# Reading a nanobody interface on a Rieske protein

The target is a Rieske (2Fe-2S) protein from Pseudomonadota: MPDFKDVLPLDRIPPGKSTTVEVDGKTVALFNVDGTIHAIADACLHAGQSLGYGILQGKVVRCRAHGWRYDVTTGEIVGVPGSGVACYQARVENGQVQVAVA

The starting binder is a nanobody (VHH): QVQLQESGGGLVQPGGSLRLSCAASGSISSVNIMGWYRQTPGNQRELVATIDPYDEPRYADSLKGRFTISRENAENTVYLQMNSLKPEDTAIYYCKYLELGRRAGFEEYWGQGTQVTVSS

Co-folded model of the target and the binder:
């Protein structure tokens, strides 16, 4: 049973933008890809740099520290299927972005 | 430079359980992803589960909570607890070690595989 929590208004994350929020003790990166919100764990696997403040192009975010790239729709490292950061469920309800981390 | 030793495979009846383990040795990096993949004849290896440097697991969607990956505190051994096994879980299970480099490079190491057979 997903336990969705409101995290921020949708209009604070327009298409092509990303940010970082705290949800149930976890730091989560949010990405608006063409109107769909995706949520992944915020810490880059290599050095912990925030992915929510990374460089988003399409569905790929690039970590600003060492250039690690992730598909934000799956959390996977680009080029390494099956390996990546946690991917969380996200949705929009009543103008609010909601995330379930558990 | 990294050697992987899998164990715990075998023959089990449907509904049964197995626990796989994979011990890594050699030049172990603290920044690694370990996990399990499986392969049936004529098919490519498919993801089962991985565990990242922060001990966060990731699972293939199709496994529906029947498998649990964990890592021992020493961080050189990962386990896959496999419950409610079905004939479709029959495969060679491979341990994988993925080392993450400082310049977005990576190296992959694979174990030799352990056979899991689920048959009545």
């Amino acid at each position: 049973m997903p336990d969705f929590k409101d995290v921020l208004p949708l209009d604070r994350i327009p298409p092509g933008k990303s940010t970082t929020v705290e949800v149930d003790g976890k730091t989560v990166a949010l990405f608006n890809v063409d109107g769909t919100i995706h949520a992944i764990a915020d810490a880059c696997l290599h050095a912990g740099q925030s992915l929510g403040y990374g460089i988003l192009q399409g569905k790929v975010v690039r970590c600003r520290a060492h250039g690690w790239r992730y598909d934000v729709t799956t959390g996977e490292i680009v080029g390494v299927p099956g390996s990546g950061v946690a991917c969380y469920q996200a949705r929009v309800e009543n103008g609010q972005v909601q995330v379930a981390v558990a | 430079q990294v050697q992987l030793q899998e164990s715990g495979g075998g023959l089990v009846q449907p509904g049964g359980s197995l626990r796989l383990s994979c011990a890594a040795s050699g030049s172990i990096s603290s920044v690694n992803i370990m996990g399990w993949y499986r392969q049936t004849p004529g098919n490519q290896r498919e993801l089962v589960a991985t565990i990242d440097p922060y001990d966060e697991p990731r699972y293939a969607d199709s496994l529906k909570g029947r498998f649990t990956i964990s890592r021992e505190n020493a961080e050189n051994t990962v386990y896959l607890q496999m419950n409610s096994l079905k004939p479709e879980d029959t495969a060679i299970y491979y341990c994988k070690y993925l080392e993450l480099g400082r310049r977005a490079g990576f190296e992959e190491y694979w174990g030799q595989g352990t056979q899991v057979t689920v048959s009545s």

The site spans target loops around L45, H46, H66 and T74 to A86, along with strand residues such as W68. Every structure and outcome here comes from a model's prediction, not from an experiment. All changes are to the binder, which is numbered sequentially rather than by an antibody scheme.

## Round 1

E99 in CDR3 has no steady contact with the target. What does reversing its charge with E99R do?

Prediction: The change is tolerated but brings no gain, so E99 stays. Arginine finds no lasting partner either, which probably explains the tie.

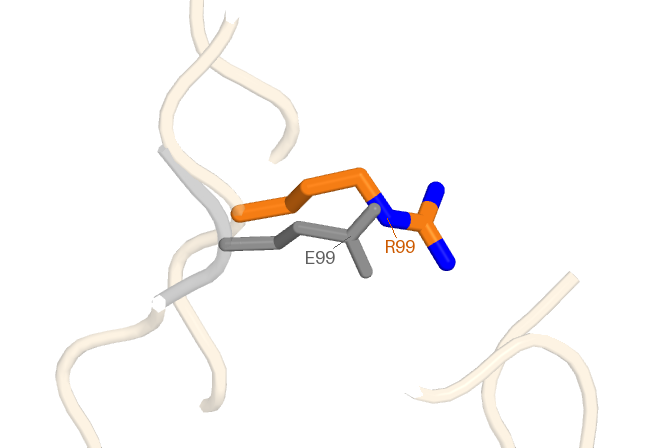
E99R, with no target residue near enough to draw; close-ups show old side chains in gray, new ones in orange and target residues in blue. Dashes in these pictures mark polar contacts in a single prediction; only those that persist from model to model count as bonds in the text.

## Round 2

D52 in CDR2 rests against target L45. How does its neutral counterpart, D52N, compare?

Prediction: It outperforms the start in silico and is carried forward. N52 keeps L45 and hydrogen-bonds to the target's G84 backbone, plausibly because an amide can donate a hydrogen bond where a carboxylate cannot. Binder E56 trades its salt bridge with target K26 for a bond to the A86 backbone.

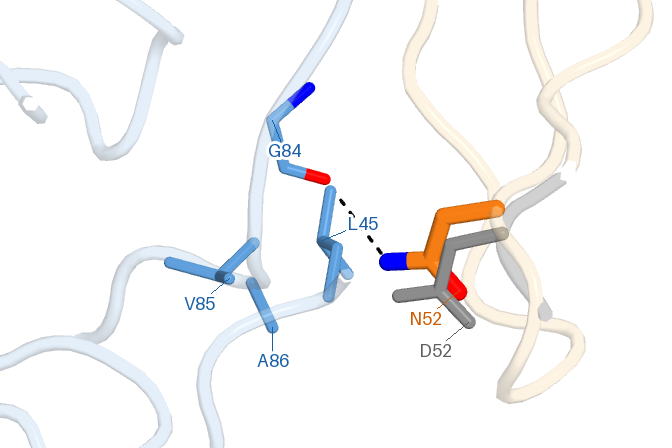
D52N beside target L45, G84, V85 and A86.

## Round 3

I33 in CDR1 touches target S83. In CDR3, L100 contacts target L45 and W68, and F106 contacts W68 and V80. What follows from I33H, L100R and F106G?

Prediction: The variant falls far behind, and the model cannot place it reliably. Losing hydrophobic side chains around target W68 is a likely cause, though no single change can be blamed.

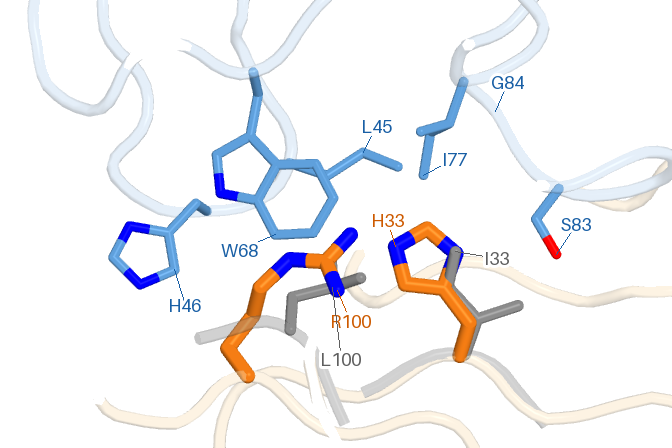
L100R and I33H overlaid on the earlier pose, near target L45, W68 and S83.

## Round 4

P53 in CDR2 lies against target L45. How does P53E fare?

Prediction: It is severely damaging, leaving no trustworthy pose. Glutamate may sit poorly beside a leucine, or the loop may need proline's rigidity.

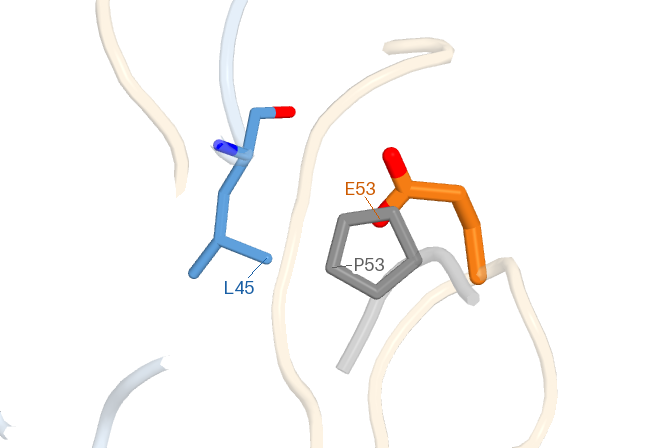
P53E overlaid on the earlier pose, beside target L45.

## Round 5

T50 in CDR2 hydrogen-bonds to the target's G82 backbone. What happens with T50D?

Prediction: The design underperforms by a wide margin, with no dependable placement. Aspartate lacks threonine's hydroxyl donor and would probably press a negative charge against the target backbone.

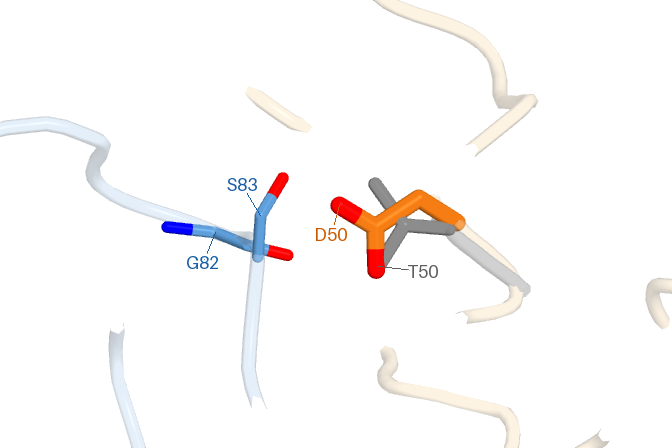
T50D overlaid on the earlier pose, near target G82 and S83.

## Round 6

R58 in CDR2 bonds to the backbone of target T74 and V85. L100 contacts target L45 and W68, while A104 in CDR3 touches W68 and shares a backbone bond with H66. Where do R58G, L100F and A104G leave the design?

Prediction: It comes out behind. F100 reaches further, adding target H46 and I77, but G58 loses steady contact and G104 only grazes the surface. Binder G101 also loses its bonds to target H46 and W68. These losses seem to outweigh the extra packing.

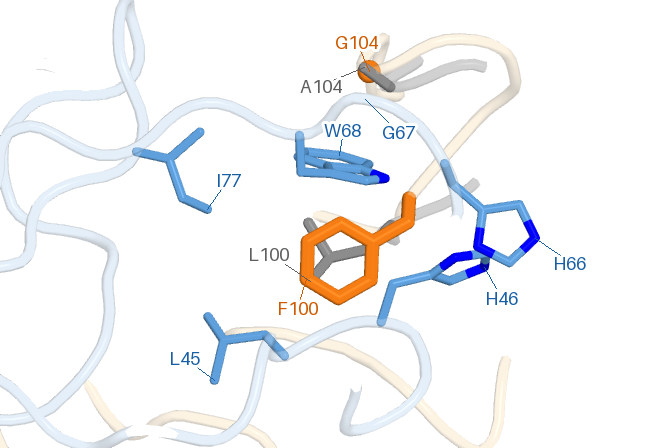
L100F and A104G among target L45, H46, H66, W68 and I77.

## Round 7

V31 in CDR1 touches target H46, E56 in CDR2 bonds to the A86 backbone, and G105 in CDR3 brushes W68. What is the effect of V31A, E56Q and G105T?

Prediction: The trio comes out far ahead and becomes the best design so far. A31 and T105 keep the old contacts, while Q56 adds packing against target A86. Binder L100 gains target H46, and R58 now forms a salt bridge with target E76. Removing an acid may help, but the credit cannot be divided.

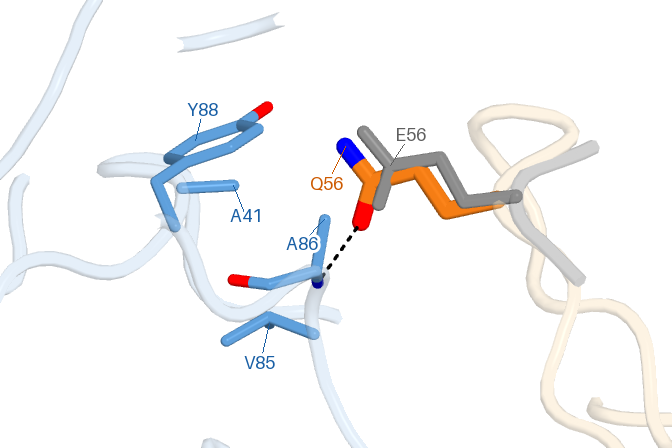
E56Q near target A41, V85, A86 and Y88.

## Round 8

I33 now contacts target L45 and S83, R58 holds E76 and nearby backbone, R103 in CDR3 skims H66, and F106 meets W68 and V80. How do I33V, R58I, R103L and F106L perform?

Prediction: Together they underperform. I58 packs against target G82 to G84 but cannot replace arginine's hydrogen bonds or salt bridge, a plausible cost. V33 loses target L45, L106 loses V80, and L103 makes no steady contact.

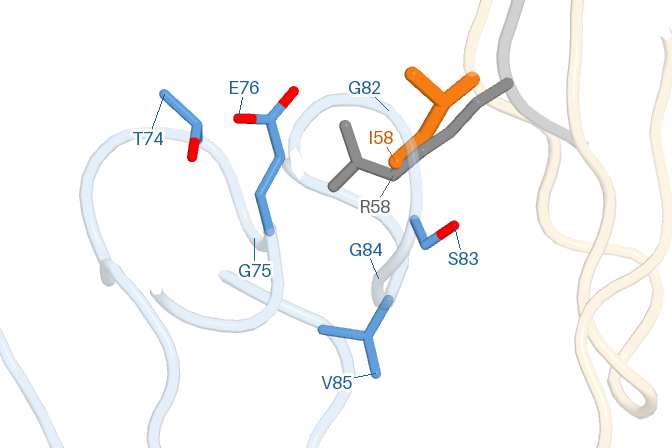
R58I near target T74, E76, G82, G84 and V85.

## Round 9

A104 touches target W68 and bonds backbone to backbone with H66. What does the larger side chain of A104L do?

Prediction: It is tolerated, finishing about level, and A104 stays. L104 lies against target G67 and W68, perhaps offsetting the loss of the H66 bond and of binder G101's bond to W68.

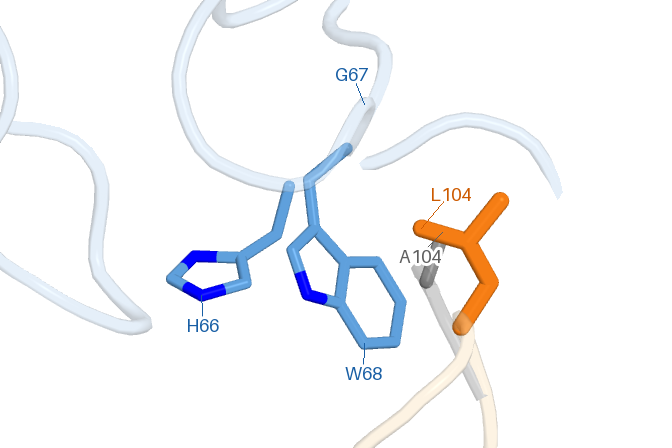
A104L beside target H66, G67 and W68.

## Round 10

L100 nestles among target L45, H46 and W68. How does L100H compare?

Prediction: It comes out far behind. H100 gains a hydrogen bond to target H46 but loses L45, and binder G101 loses its bond to W68. This spot appears to value well-fitted hydrophobic packing above an added polar bond.

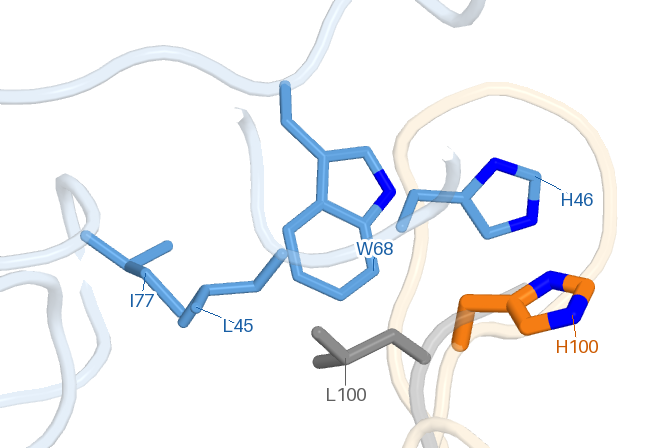
L100H among target L45, H46, W68 and I77.

## Round 11

A31 touches target H46, I33 meets L45 and S83, and CDR3's R102 and R103 lie against H66, the latter only faintly. What comes of A31Y, I33L, R102K and R103Y?

Prediction: The set underperforms. Y31 adds target A47, Y103 makes a backbone bond with H66, and L33 and K102 keep their partners. Binder P53 loses target L45 and L100 loses H46, but the contacts do not clearly explain the decline.

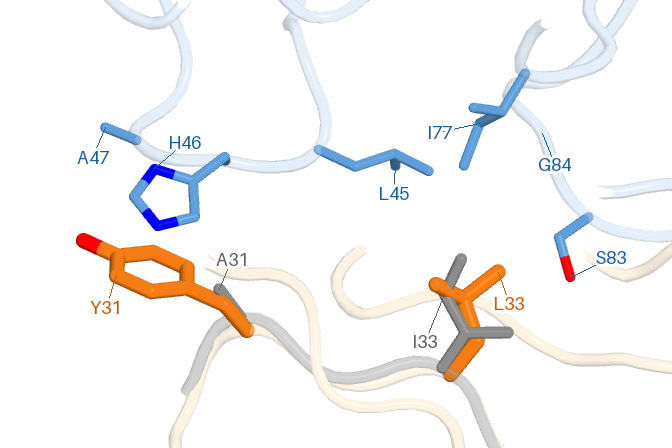
I33L and A31Y near target L45, H46, A47 and S83.

## Round 12

I28 in CDR1 and D55 in CDR2 have no steady target partners. I33 contacts target L45 and S83, and F106 contacts W68 and V80. What about I28V, I33V, D55N and F106Y?

Prediction: The combination is advantageous, and all four changes are kept. Y106 preserves the aromatic packing, V28 and N55 stay off the target, and both V33 and P53 lose firm contact with target L45. The contacts offer no clear reason for the gain.

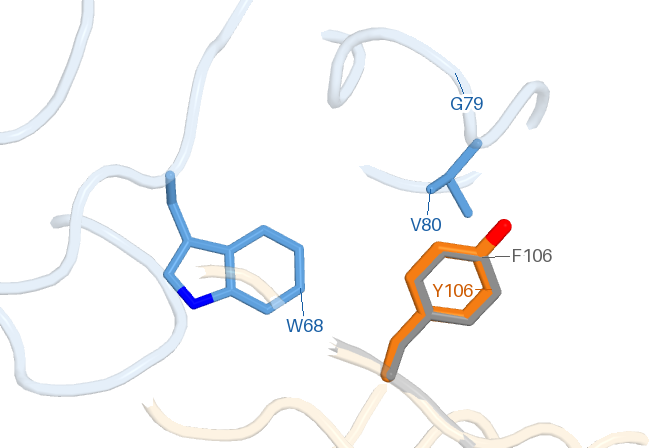
F106Y beside target W68, G79 and V80.

## Round 13

N52 touches target L45 and bonds to G84, P53 grazes L45, and Y54 in CDR2 covers A43 and L45. L98 in CDR3 meets target V80. How do N52T, P53R, Y54G and L98G fare?

Prediction: They are heavily damaging, and no reliable pose emerges. Rebuilding the CDR2 tip while deleting two large side chains probably removes too much support.

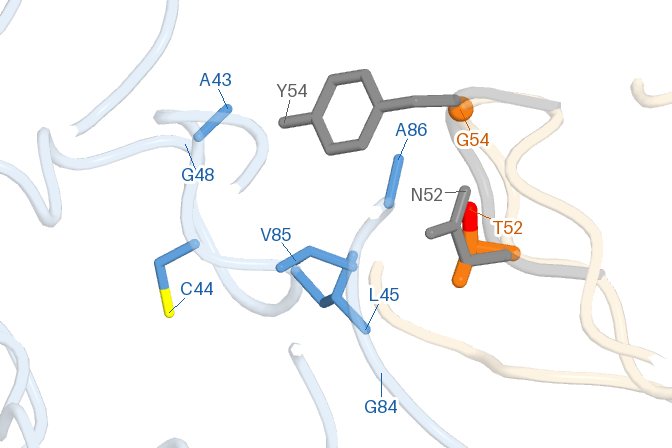
N52T and Y54G overlaid on the earlier pose, near target A43, L45 and G84.

## Round 14

A31 touches target H46, R58 holds T74, E76 and V85, and L100 contacts L45, H46 and W68. What results from A31F, R58K and L100V?

Prediction: The variant lands far behind, its placement uncertain. Lysine keeps the charge but lacks arginine's spread of hydrogen-bond donors, valine has less reach, and phenylalanine adds bulk. Any of these could contribute.

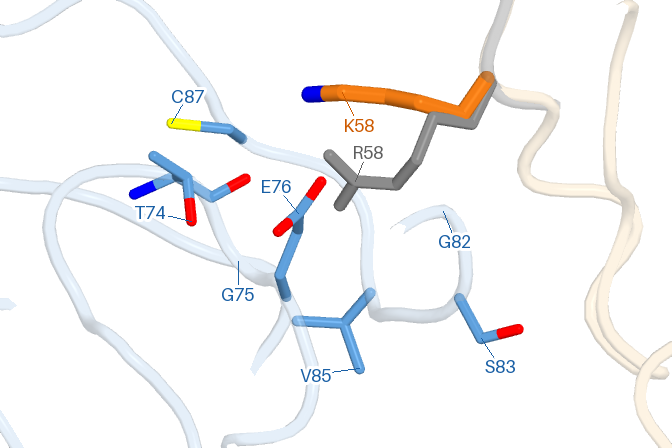
R58K overlaid on the earlier pose, near target T74, E76 and V85.

## Round 15

Y54 covers target A43 and L45, the backbone of G101 in CDR3 bonds to H46 and W68, and Y106 meets W68 and V80. What do Y54R, G101D and Y106I do?

Prediction: They underperform badly, with no credible docking. Two aromatic rings disappear, and aspartate may crowd a turn suited to glycine, but the effects cannot be separated.

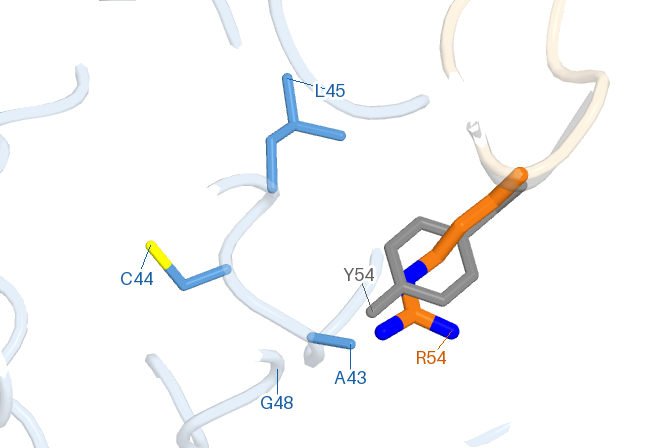
Y54R near target A43, C44, L45 and G48.

## Round 16

L100 still contacts target L45, H46 and W68. How does its isomer, L100I, compare?

Prediction: It comes out behind and is not kept. I100 retains target H46 and W68 but loses L45, as histidine did. Since isoleucine is similarly hydrophobic, shape seems to matter too.

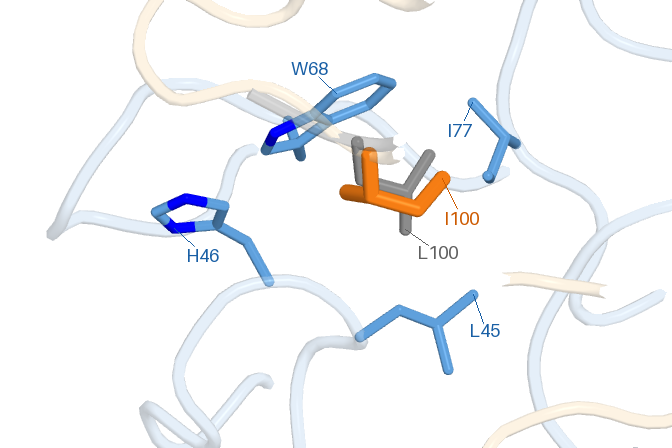
L100I among target L45, H46, W68 and I77.

## The final design

The best design overall comes from round 12 and far outperforms the start in silico, with a confidently predicted interface. It carries I28V, V31A, I33V, D52N, D55N, E56Q, G105T and F106Y.

Its sequence is: QVQLQESGGGLVQPGGSLRLSCAASGSVSSANVMGWYRQTPGNQRELVATINPYNQPRYADSLKGRFTISRENAENTVYLQMNSLKPEDTAIYYCKYLELGRRATYEEYWGQGTQVTVSS

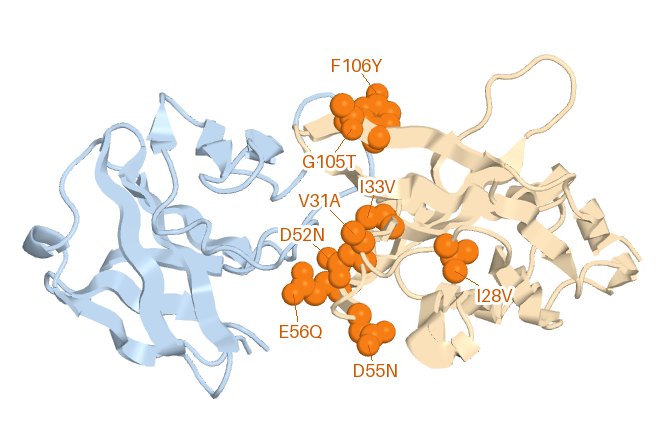
The final complex, with the target pale blue, the binder pale orange and side chains that differ from the start as orange spheres.

## What this target wants

The predictions favor fitted hydrophobic packing around target L45, H46, W68 and V80. Binder position 100 prefers leucine to histidine or isoleucine. Beside it, G101 supplies backbone bonds, L98 meets target V80, and position 104 accepts alanine or leucine. The leading designs keep aromatic rings at 54 and 106, though neither position was tested alone.

Along the target's T74 to A86 loop, the predictions favor hydrogen bonds to the backbone from binder T50, N52, Q56 and R58, with R58 also pairing with target E76. Asparagine beats aspartate at 52 on its own, while the evidence for Q56 and R58 comes from grouped changes.

They disfavor acids at binder positions 50, 52 and 53, and combinations that strip out large contacting side chains. A new contact does not ensure better predicted binding, especially when an established one is lost.